# Antibody variants against the molybdopterin synthase sulfur carrier subunit

The target was a bacterial molybdopterin synthase sulfur carrier subunit: MQIQVHFYSYFKDLTGCTDTIETLTDGSTIDTLLKQLIERFPKLGGMQNSTLIAVGVEYQGRSYVLKAGDQVSLFPPVQGG

The starting antibody Fv, with heavy and light chains each numbered sequentially, was: VH: QITLKESGPTLVKPTQTLTLTCTVSGFSLTDAAVNWIRQPPGKALEWLGVIFPRGYTFYNAAFMSRLTITKDNSKNQVVLTMNNMDPVDTATYYCARDPPYASPFGLDYWGQGTLVTVSS VL: DIQMTQSPSSLSASVGDRVTITCKASQDVRYHLAWYQQKPGKAPKLLIYDASNRHTGVPDRFSGSGYGTDFTFTISSLQPEDIATYFCQQHFRLPYTFGQGTKLEIK

The two are predicted to dock like this:
């Protein structure tokens, strides 16, 4: 299945792109997607645990099972005061 | 030739605001991030923060309340501002290039550094 | 934050000796580790990136190895110009962090 991924904030600079299309085995989770993205874009590597993830317009957890054509958005953590 | 050079005051009084400028040459600020690092005399390097090509910033939490990094891409300048300086902030301040996303990891080019002394 | 701890904090060696410095990360950084040389009064200079790759113009006597949390930096045959402090740095997760340094002196 193909998943469209959108990078936000400095993740665009860490990957060199605004979005990408990832091919995953049917039934794959967001966690699997993140691991694949880190292998492809090593500079994302340390942000895995603090990355906010949305599918469509809703935030989702890493165990969320992706569906073909899902739009996944990745946001770095807000650096709060 | 890729170069970075720090400039600004070398003496600052306690409570004053420090402003340092990093002027870069040989690369575009739209292609690489710039980090700020400091080194107190005789001590280890301390990472302060980074400004990315698209202007996003990330700061070391220890300095975040008083640290701002900005840039002007057309002037090839990155500016560090640190409020409320204290004698413990006496250090040599460096700017360093964080290479483009497709390049090797590491701070590949550093400025020569500028010593900032904070005293009455 | 990921803490980087170097060993030893200082060492003395003779010209021609093999020198080894270690760096331990408090968390997995995979291969995202750099080594820097800082000569007295100078800015740091990148020697090794991605744990094991020499930066442009770095002599063959400098090498690095490791993955995960345990990293080694080696000078195969020490030269007089290698007097410096050596630092490791993880470039895996913000905030980036440095080891405390290893001061290398010639006997």
């Amino acid at each position: 299945m193909q998943i469209q991924v959108h990078f936000y904030s400095y993740f665009k600079d860490l990957t060199g792109c605004t979005d990408t299309i990832e091919t995953l085995t049917d039934g794959s989770t967001i966690d699997t997607l993140l691991k694949q993205l880190i292998e492809r874009f090593p500079k994302l590597g340390g942000m895995q645990n603090s990355t906010l993830i949305a599918v469509g317009v809703e935030y989702q957890g890493r165990s969320y099972v992706l569906k073909a054509g899902d739009q996944v958005s990745l946001f770095p953590p807000v650096q709060g005061g | 030739q890729i170069t970075l050079k720090e400039s600004g005051p070398t003496l600052v009084k306690p409570t004053q605001t420090l402003t340092l400028t990093c002027t870069v040459s040989g690369f575009s600020l739209t292609d690489a991030a710039v980090n700020w690092i400091r080194q107190p005399p005789g001590k280890a390097l301390e990472w302060l923060g980074v400004i990315f090509p698209r202007g996003y910033t990330f700061y070391n939490a220890a300095f975040m309340s008083r640290l701002t990094i900005t840039k002007d891409n057309s002037k090839n300048q990155v500016v560090l501002t640190m409020n409320n300086m204290d004698p413990v902030d006496t250090a040599t301040y460096y700017c360093a290039r964080d290479p483009p996303y497709a390049s090797p990891f590491g701070l590949d080019y550093w400025g020569q550094g500028t010593l900032v002394t904070v005293s009455s | 934050d990921i803490q980087m701890t170097q060993s030893p904090s200082s060492l003395s060696a003779s010209v021609g000796d093999r020198v080894t410095i270690t760096c331990k990360a408090s968390q997995d950084v995979r291969y995202h580790l750099a080594w820097y040389q800082q000569k007295p009064g100078k800015a740091p200079k990148l020697l090794i990136y991605d744990a094991s790759n020499r930066h442009t113009g770095v002599p063959d006597r400098f090498s690095g190895s490791g993955y995960g949390t345990d990293f080694t930096f080696t000078i195969s045959s020490l030269q007089p110009e290698d007097i410096a402090t050596y630092f490791c740095q993880q470039h895996f997760r913000l905030p980036y962090t440095f080891g405390q340094g290893t001061k290398l002196e010639i006997k």

All structures and binding outcomes here were predicted by computation, and none was checked by experiment.

## Variant 1: F to Y at heavy 58, R to S at light 93

Mutating F to Y at heavy position 58 and R to S at light position 93 improved predicted binding over the start. Heavy Y58 lay against target Y10 and Q79 as the phenylalanine had, and light S93 kept the contact with target G46. Elsewhere, the backbone of heavy P100 lost a hydrogen bond to target K43. These contacts did not explain the gain, and neither mutation could be credited alone. This variant became the working design.

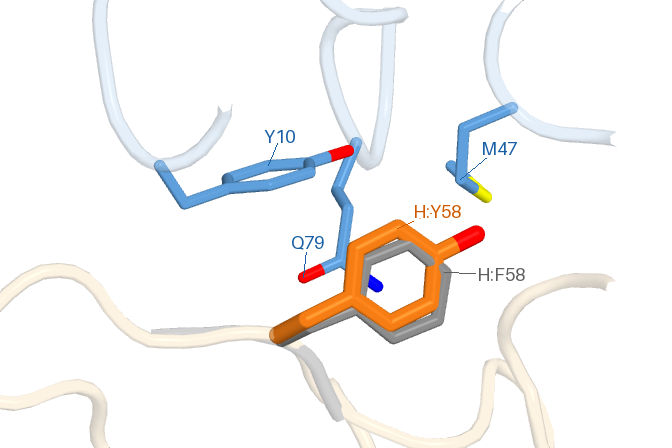
F to Y at heavy position 58, with the old side chain gray, the new one orange, and target Y10, M47 and Q79 blue. The close-ups each come from a single predicted structure, whose polar contacts are dashed; the text counts only contacts that most of the models share.

## Variant 2: D to E at heavy 98, H to D at light 91

With D to E at heavy position 98 and H to D at light position 91, predicted binding was reduced. Either acid at heavy 98 formed a salt bridge with target K43, and neither residue at light 91 touched the target consistently. The contacts offered no clear cause, and the pair was dropped.

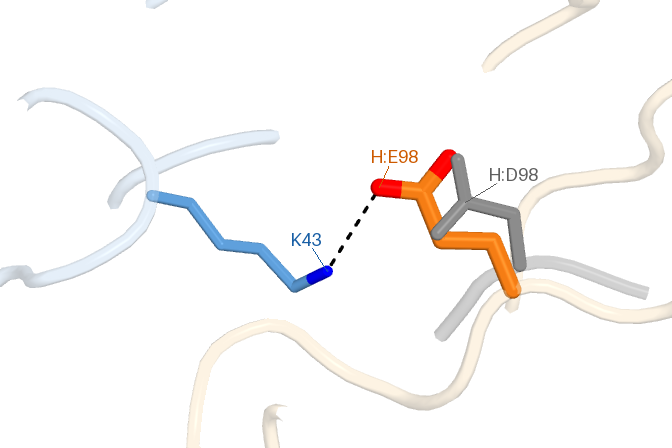
D to E at heavy position 98, beside target K43.

## Variant 3: H to I at light 32, H to D at light 91

Predicted binding improved when H to I at light position 32 accompanied H to D at light position 91. Light H32 had hydrogen-bonded to the backbone of target P42, whereas isoleucine rested against both P42 and K43. Light D91 now engaged target K43 through a salt bridge and a hydrogen bond from its own backbone.

Target K43 also gained a hydrogen bond with light Y96 and lost one with the heavy P99 backbone. Light S93 bonded to the backbone of target G46, and heavy Y101 reached target L14. Since the same aspartate had found no partner in variant 2, isoleucine may have helped seat the lysine within its reach. Both mutations were carried forward.

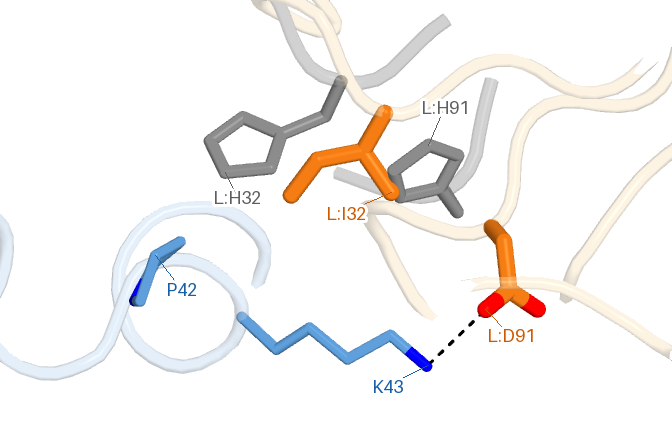
H to I at light position 32 and H to D at light position 91, with target P42 and K43.

## Variant 4: P to W at heavy 99

The mutation P to W at heavy position 99 improved predicted binding. Both residues only grazed target K43, so direct contact did not account for the difference. Replacing a rigid proline might have let CDR-H3 settle differently. The tryptophan joined the working design.

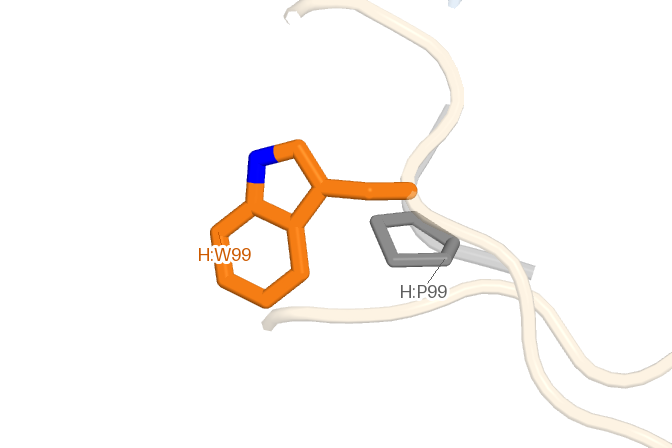
P to W at heavy position 99, with no target residue near enough to be drawn.

## Variant 5: F to N at heavy 52, R to D at heavy 54

Together, F to N at heavy position 52 and R to D at heavy position 54 greatly reduced predicted binding. Heavy F52 had covered target Y10, D13 and L14. Heavy R54 had lain along target K12 and D13, bonding to the backbone of the former and forming a salt bridge with the latter.

The variant could not be placed reliably on the target, so its contacts were unknown. Losing an aromatic surface and bringing an acid toward target D13 were both plausible costs. Neither mutation was kept.

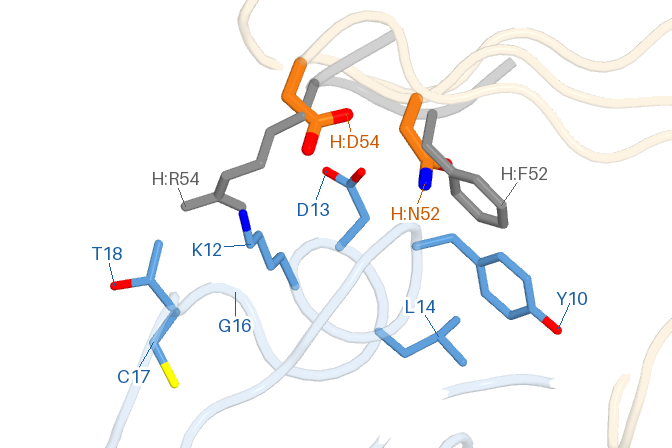
F to N at heavy position 52 and R to D at heavy position 54, overlaid on the earlier design's pose near target Y10, K12, D13 and L14.

## Variant 6: D to W at light 91

Predicted binding was reduced by D to W at light position 91. Tryptophan only brushed target K43, giving up the salt bridge and backbone hydrogen bond. Heavy P100 and light Y96 made new contacts with that lysine, but light I32 lost it, and heavy F105 lost target P42. A bulky neutral ring apparently suited this spot less than a small acid, so aspartate stayed.

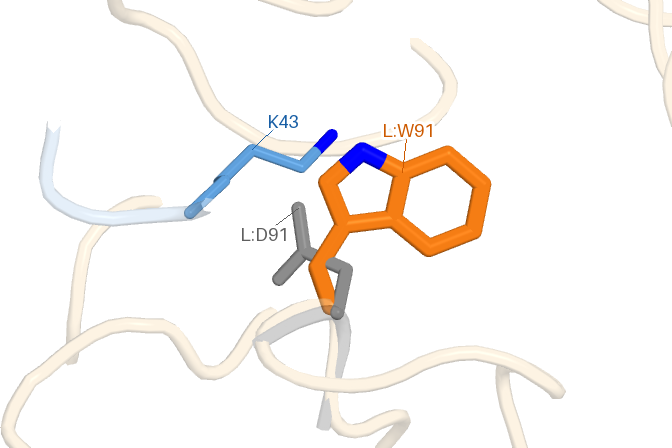
D to W at light position 91, beside target K43.

## Variant 7: R to Q at heavy 54

Changing R to Q at heavy position 54 reduced predicted binding. Glutamine still touched target D13 and bonded to it through its own backbone, but the salt bridge and this position's contacts with target K12 disappeared. A new hydrogen bond from heavy Y56 to target K12 seemed insufficient compensation, and arginine was retained.

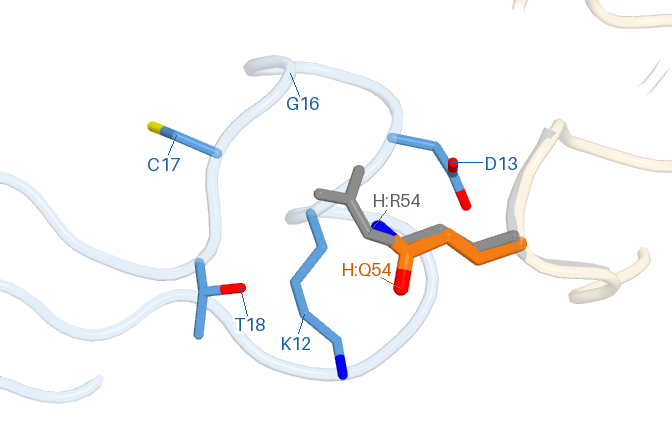
R to Q at heavy position 54, with target K12, D13 and G16 to T18.

## Variant 8: R to N at heavy 54

The variant with R to N at heavy position 54 showed reduced predicted binding. Asparagine hydrogen-bonded to target D13 through both side chain and backbone, yet did not reach target K12. This suggested that a neutral hydrogen bond could not replace arginine's charge and length. The working design stood.

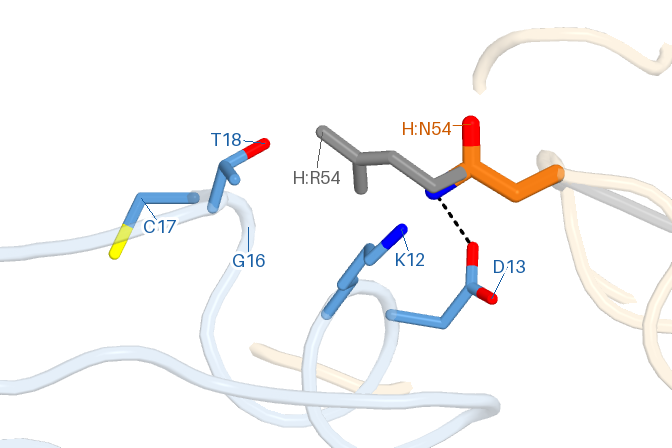
R to N at heavy position 54, with target K12, D13 and G16 to T18.

## Variant 9: F to Y at heavy 52

Mutating F to Y at heavy position 52 reduced predicted binding. Both rings met target Y10, D13 and L14, leaving the loss unexplained by contacts. The added hydroxyl may have been costly to bury there. Phenylalanine remained.

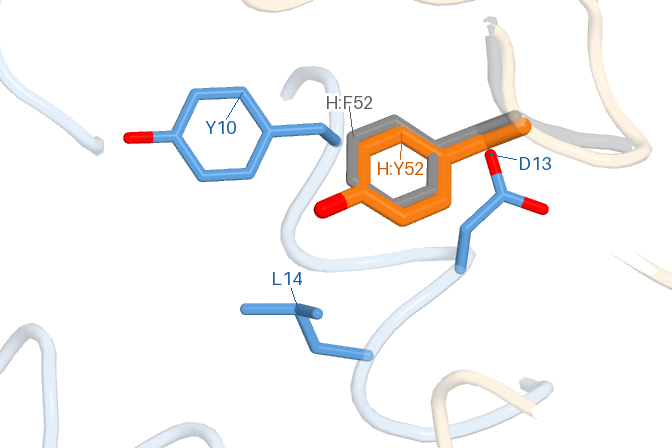
F to Y at heavy position 52, among target Y10, D13 and L14.

## Variant 10: R to H at heavy 54, D to Y at light 91

Predicted binding was sharply reduced by R to H at heavy position 54 with D to Y at light position 91. Heavy H54 hydrogen-bonded to target D13 without a salt bridge, while light Y91 scarcely reached target K43. Heavy Y56 gained contact with target K12, but heavy Y101 lost target L14 and T15, and heavy F105 lost target P42. Removing charge pairs on both chains probably loosened the wider interface. The variant was set aside.

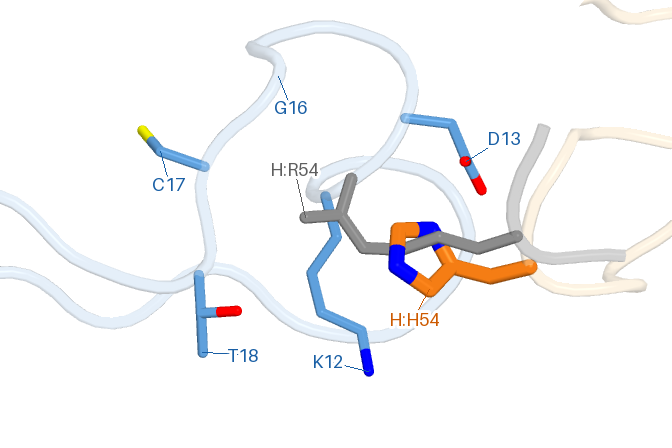
R to H at heavy position 54, with target K12, D13 and G16 to T18.

## Variant 11: Y to W at heavy 56, F to Y at heavy 105

Combining Y to W at heavy position 56 with F to Y at heavy position 105 reduced predicted binding. Heavy 56 still lay against target S9 and Y10, and heavy 105 against target P42 and K43. The contacts did not reveal whether added bulk or added polarity was responsible, and neither mutation was adopted.

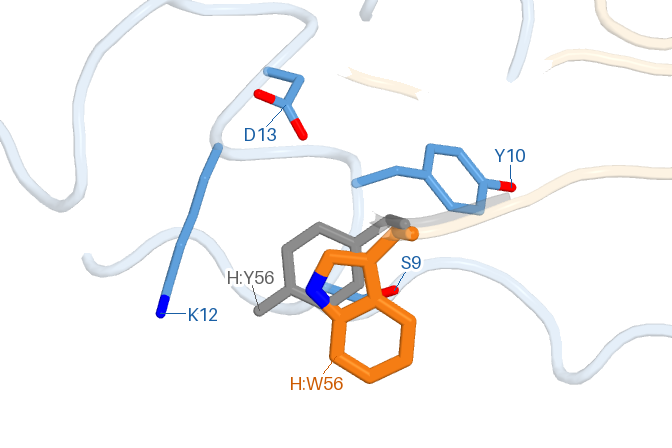
Y to W at heavy position 56, near target S9, Y10, K12 and D13.

## Variant 12: R to D at heavy 54, Y to R at heavy 101

With R to D at heavy position 54 and Y to R at heavy position 101, predicted binding was greatly reduced. Heavy D54 touched target S9 and Y10, but put a negative charge near target D13, probably turning attraction into repulsion. Heavy R101 kept only target G16, where tyrosine had also covered L14 and T15. Heavy F52, Y56 and Y58 lost some packing too, although Y56 gained a bond to the backbone of target P77. Either mutation could have contributed, and both were discarded.

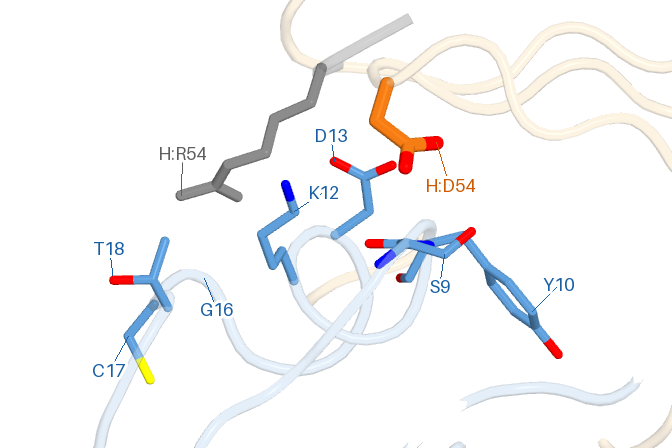
R to D at heavy position 54, near target S9, Y10, K12 and D13.

## Variant 13: P to Y at heavy 53, I to Q at light 32

Pairing P to Y at heavy position 53 with I to Q at light position 32 left predicted binding much reduced. Heavy Y53 kept proline's contact with target D13 and added hydrogen bonds to it and to the target K12 backbone. Light Q32 bonded to the backbone of target P42 but no longer touched K43.

Although light R30 and F92 also gained contacts, heavy R54 lost its salt bridge, heavy Y101 lost target L14, and light D91 lost its backbone bond to target K43. The new interactions seemed to displace more valuable ones, and the working design was retained.

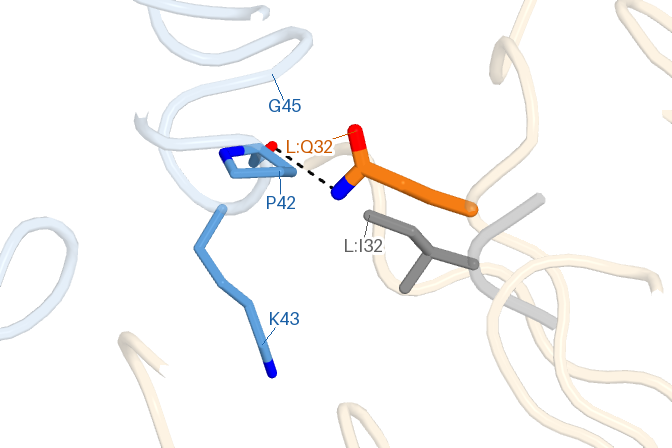
I to Q at light position 32, with target P42, K43 and G45.

## Variant 14: D to E at heavy 98

On its own, D to E at heavy position 98 left predicted binding essentially unchanged. The salt bridge with target K43 persisted, suggesting that either length of acid fitted in this background. The working design kept aspartate.

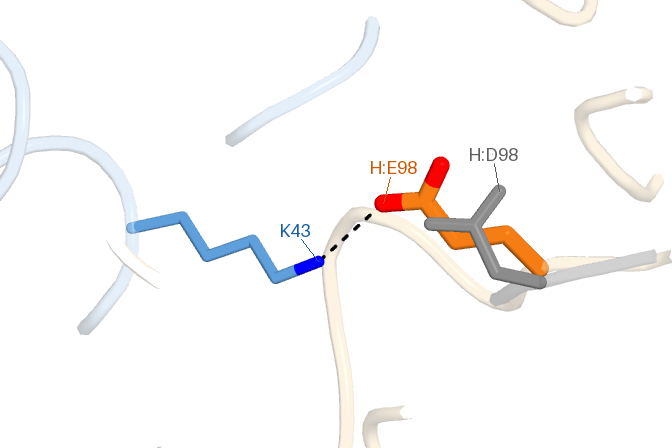
D to E at heavy position 98, beside target K43.

## Variant 15: R to K at heavy 54, D to S at light 91

The mutations R to K at heavy position 54 and D to S at light position 91 reduced predicted binding. Heavy K54 lay along target K12 and D13 but, despite its charge, made neither the salt bridge nor the bond to the K12 backbone. Light S91 kept its backbone bond to target K43 but had no charge to pair with it. The lost salt bridges were a likely cause, though their effects could not be separated. Neither mutation was kept.

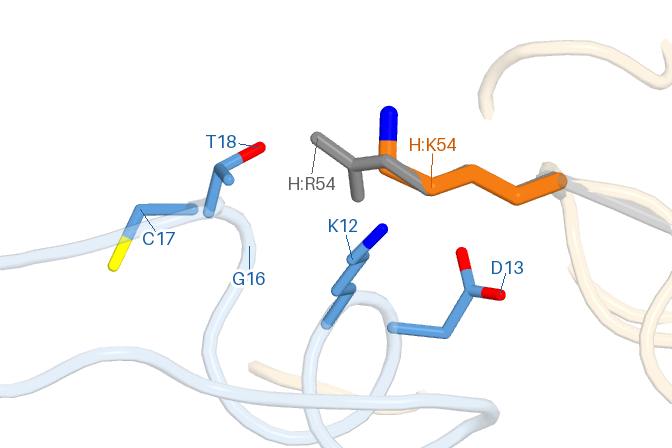
R to K at heavy position 54, with target K12, D13 and G16 to T18.

## The final design

Variant 4 was the best overall, with a confidently modelled interface and greatly improved predicted binding over the start. Its heavy chain carried F to Y at position 58 and P to W at position 99. Its light chain carried H to I at position 32, H to D at position 91 and R to S at position 93.

Its sequence was: VH: QITLKESGPTLVKPTQTLTLTCTVSGFSLTDAAVNWIRQPPGKALEWLGVIFPRGYTYYNAAFMSRLTITKDNSKNQVVLTMNNMDPVDTATYYCARDWPYASPFGLDYWGQGTLVTVSS VL: DIQMTQSPSSLSASVGDRVTITCKASQDVRYILAWYQQKPGKAPKLLIYDASNRHTGVPDRFSGSGYGTDFTFTISSLQPEDIATYFCQQDFSLPYTFGQGTKLEIK

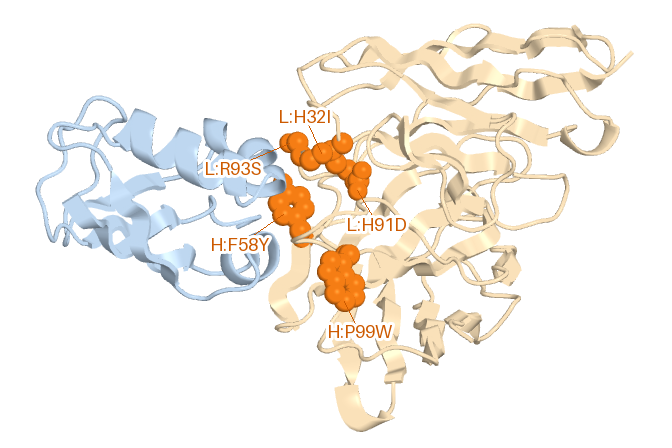
The final complex, with the target pale blue, the binder pale orange, and side chains that differ from the start as orange spheres.

## What the predictions favored

The predictions favored complementary charges at target D13 and K43. Arginine at heavy 54 served D13 best among the residues tried. Target K43 was best met by aspartate at light 91 together with nonpolar isoleucine at light 32, alongside either acid at heavy 98 and a hydrogen bond from light Y96.

Around these, the favored design placed heavy F52, Y56 and Y58 and light L94 against target Y10, heavy Y101 over target L14 to G16, and heavy F105 against target P42 and K43. Tryptophan was preferred to proline at heavy 99 despite making little contact.

The predictions argued against neutral or acidic residues at heavy 54, bulky aromatics at light 91, a hydroxyl on the heavy 52 ring, and extra hydrogen bonds gained at the expense of a salt bridge.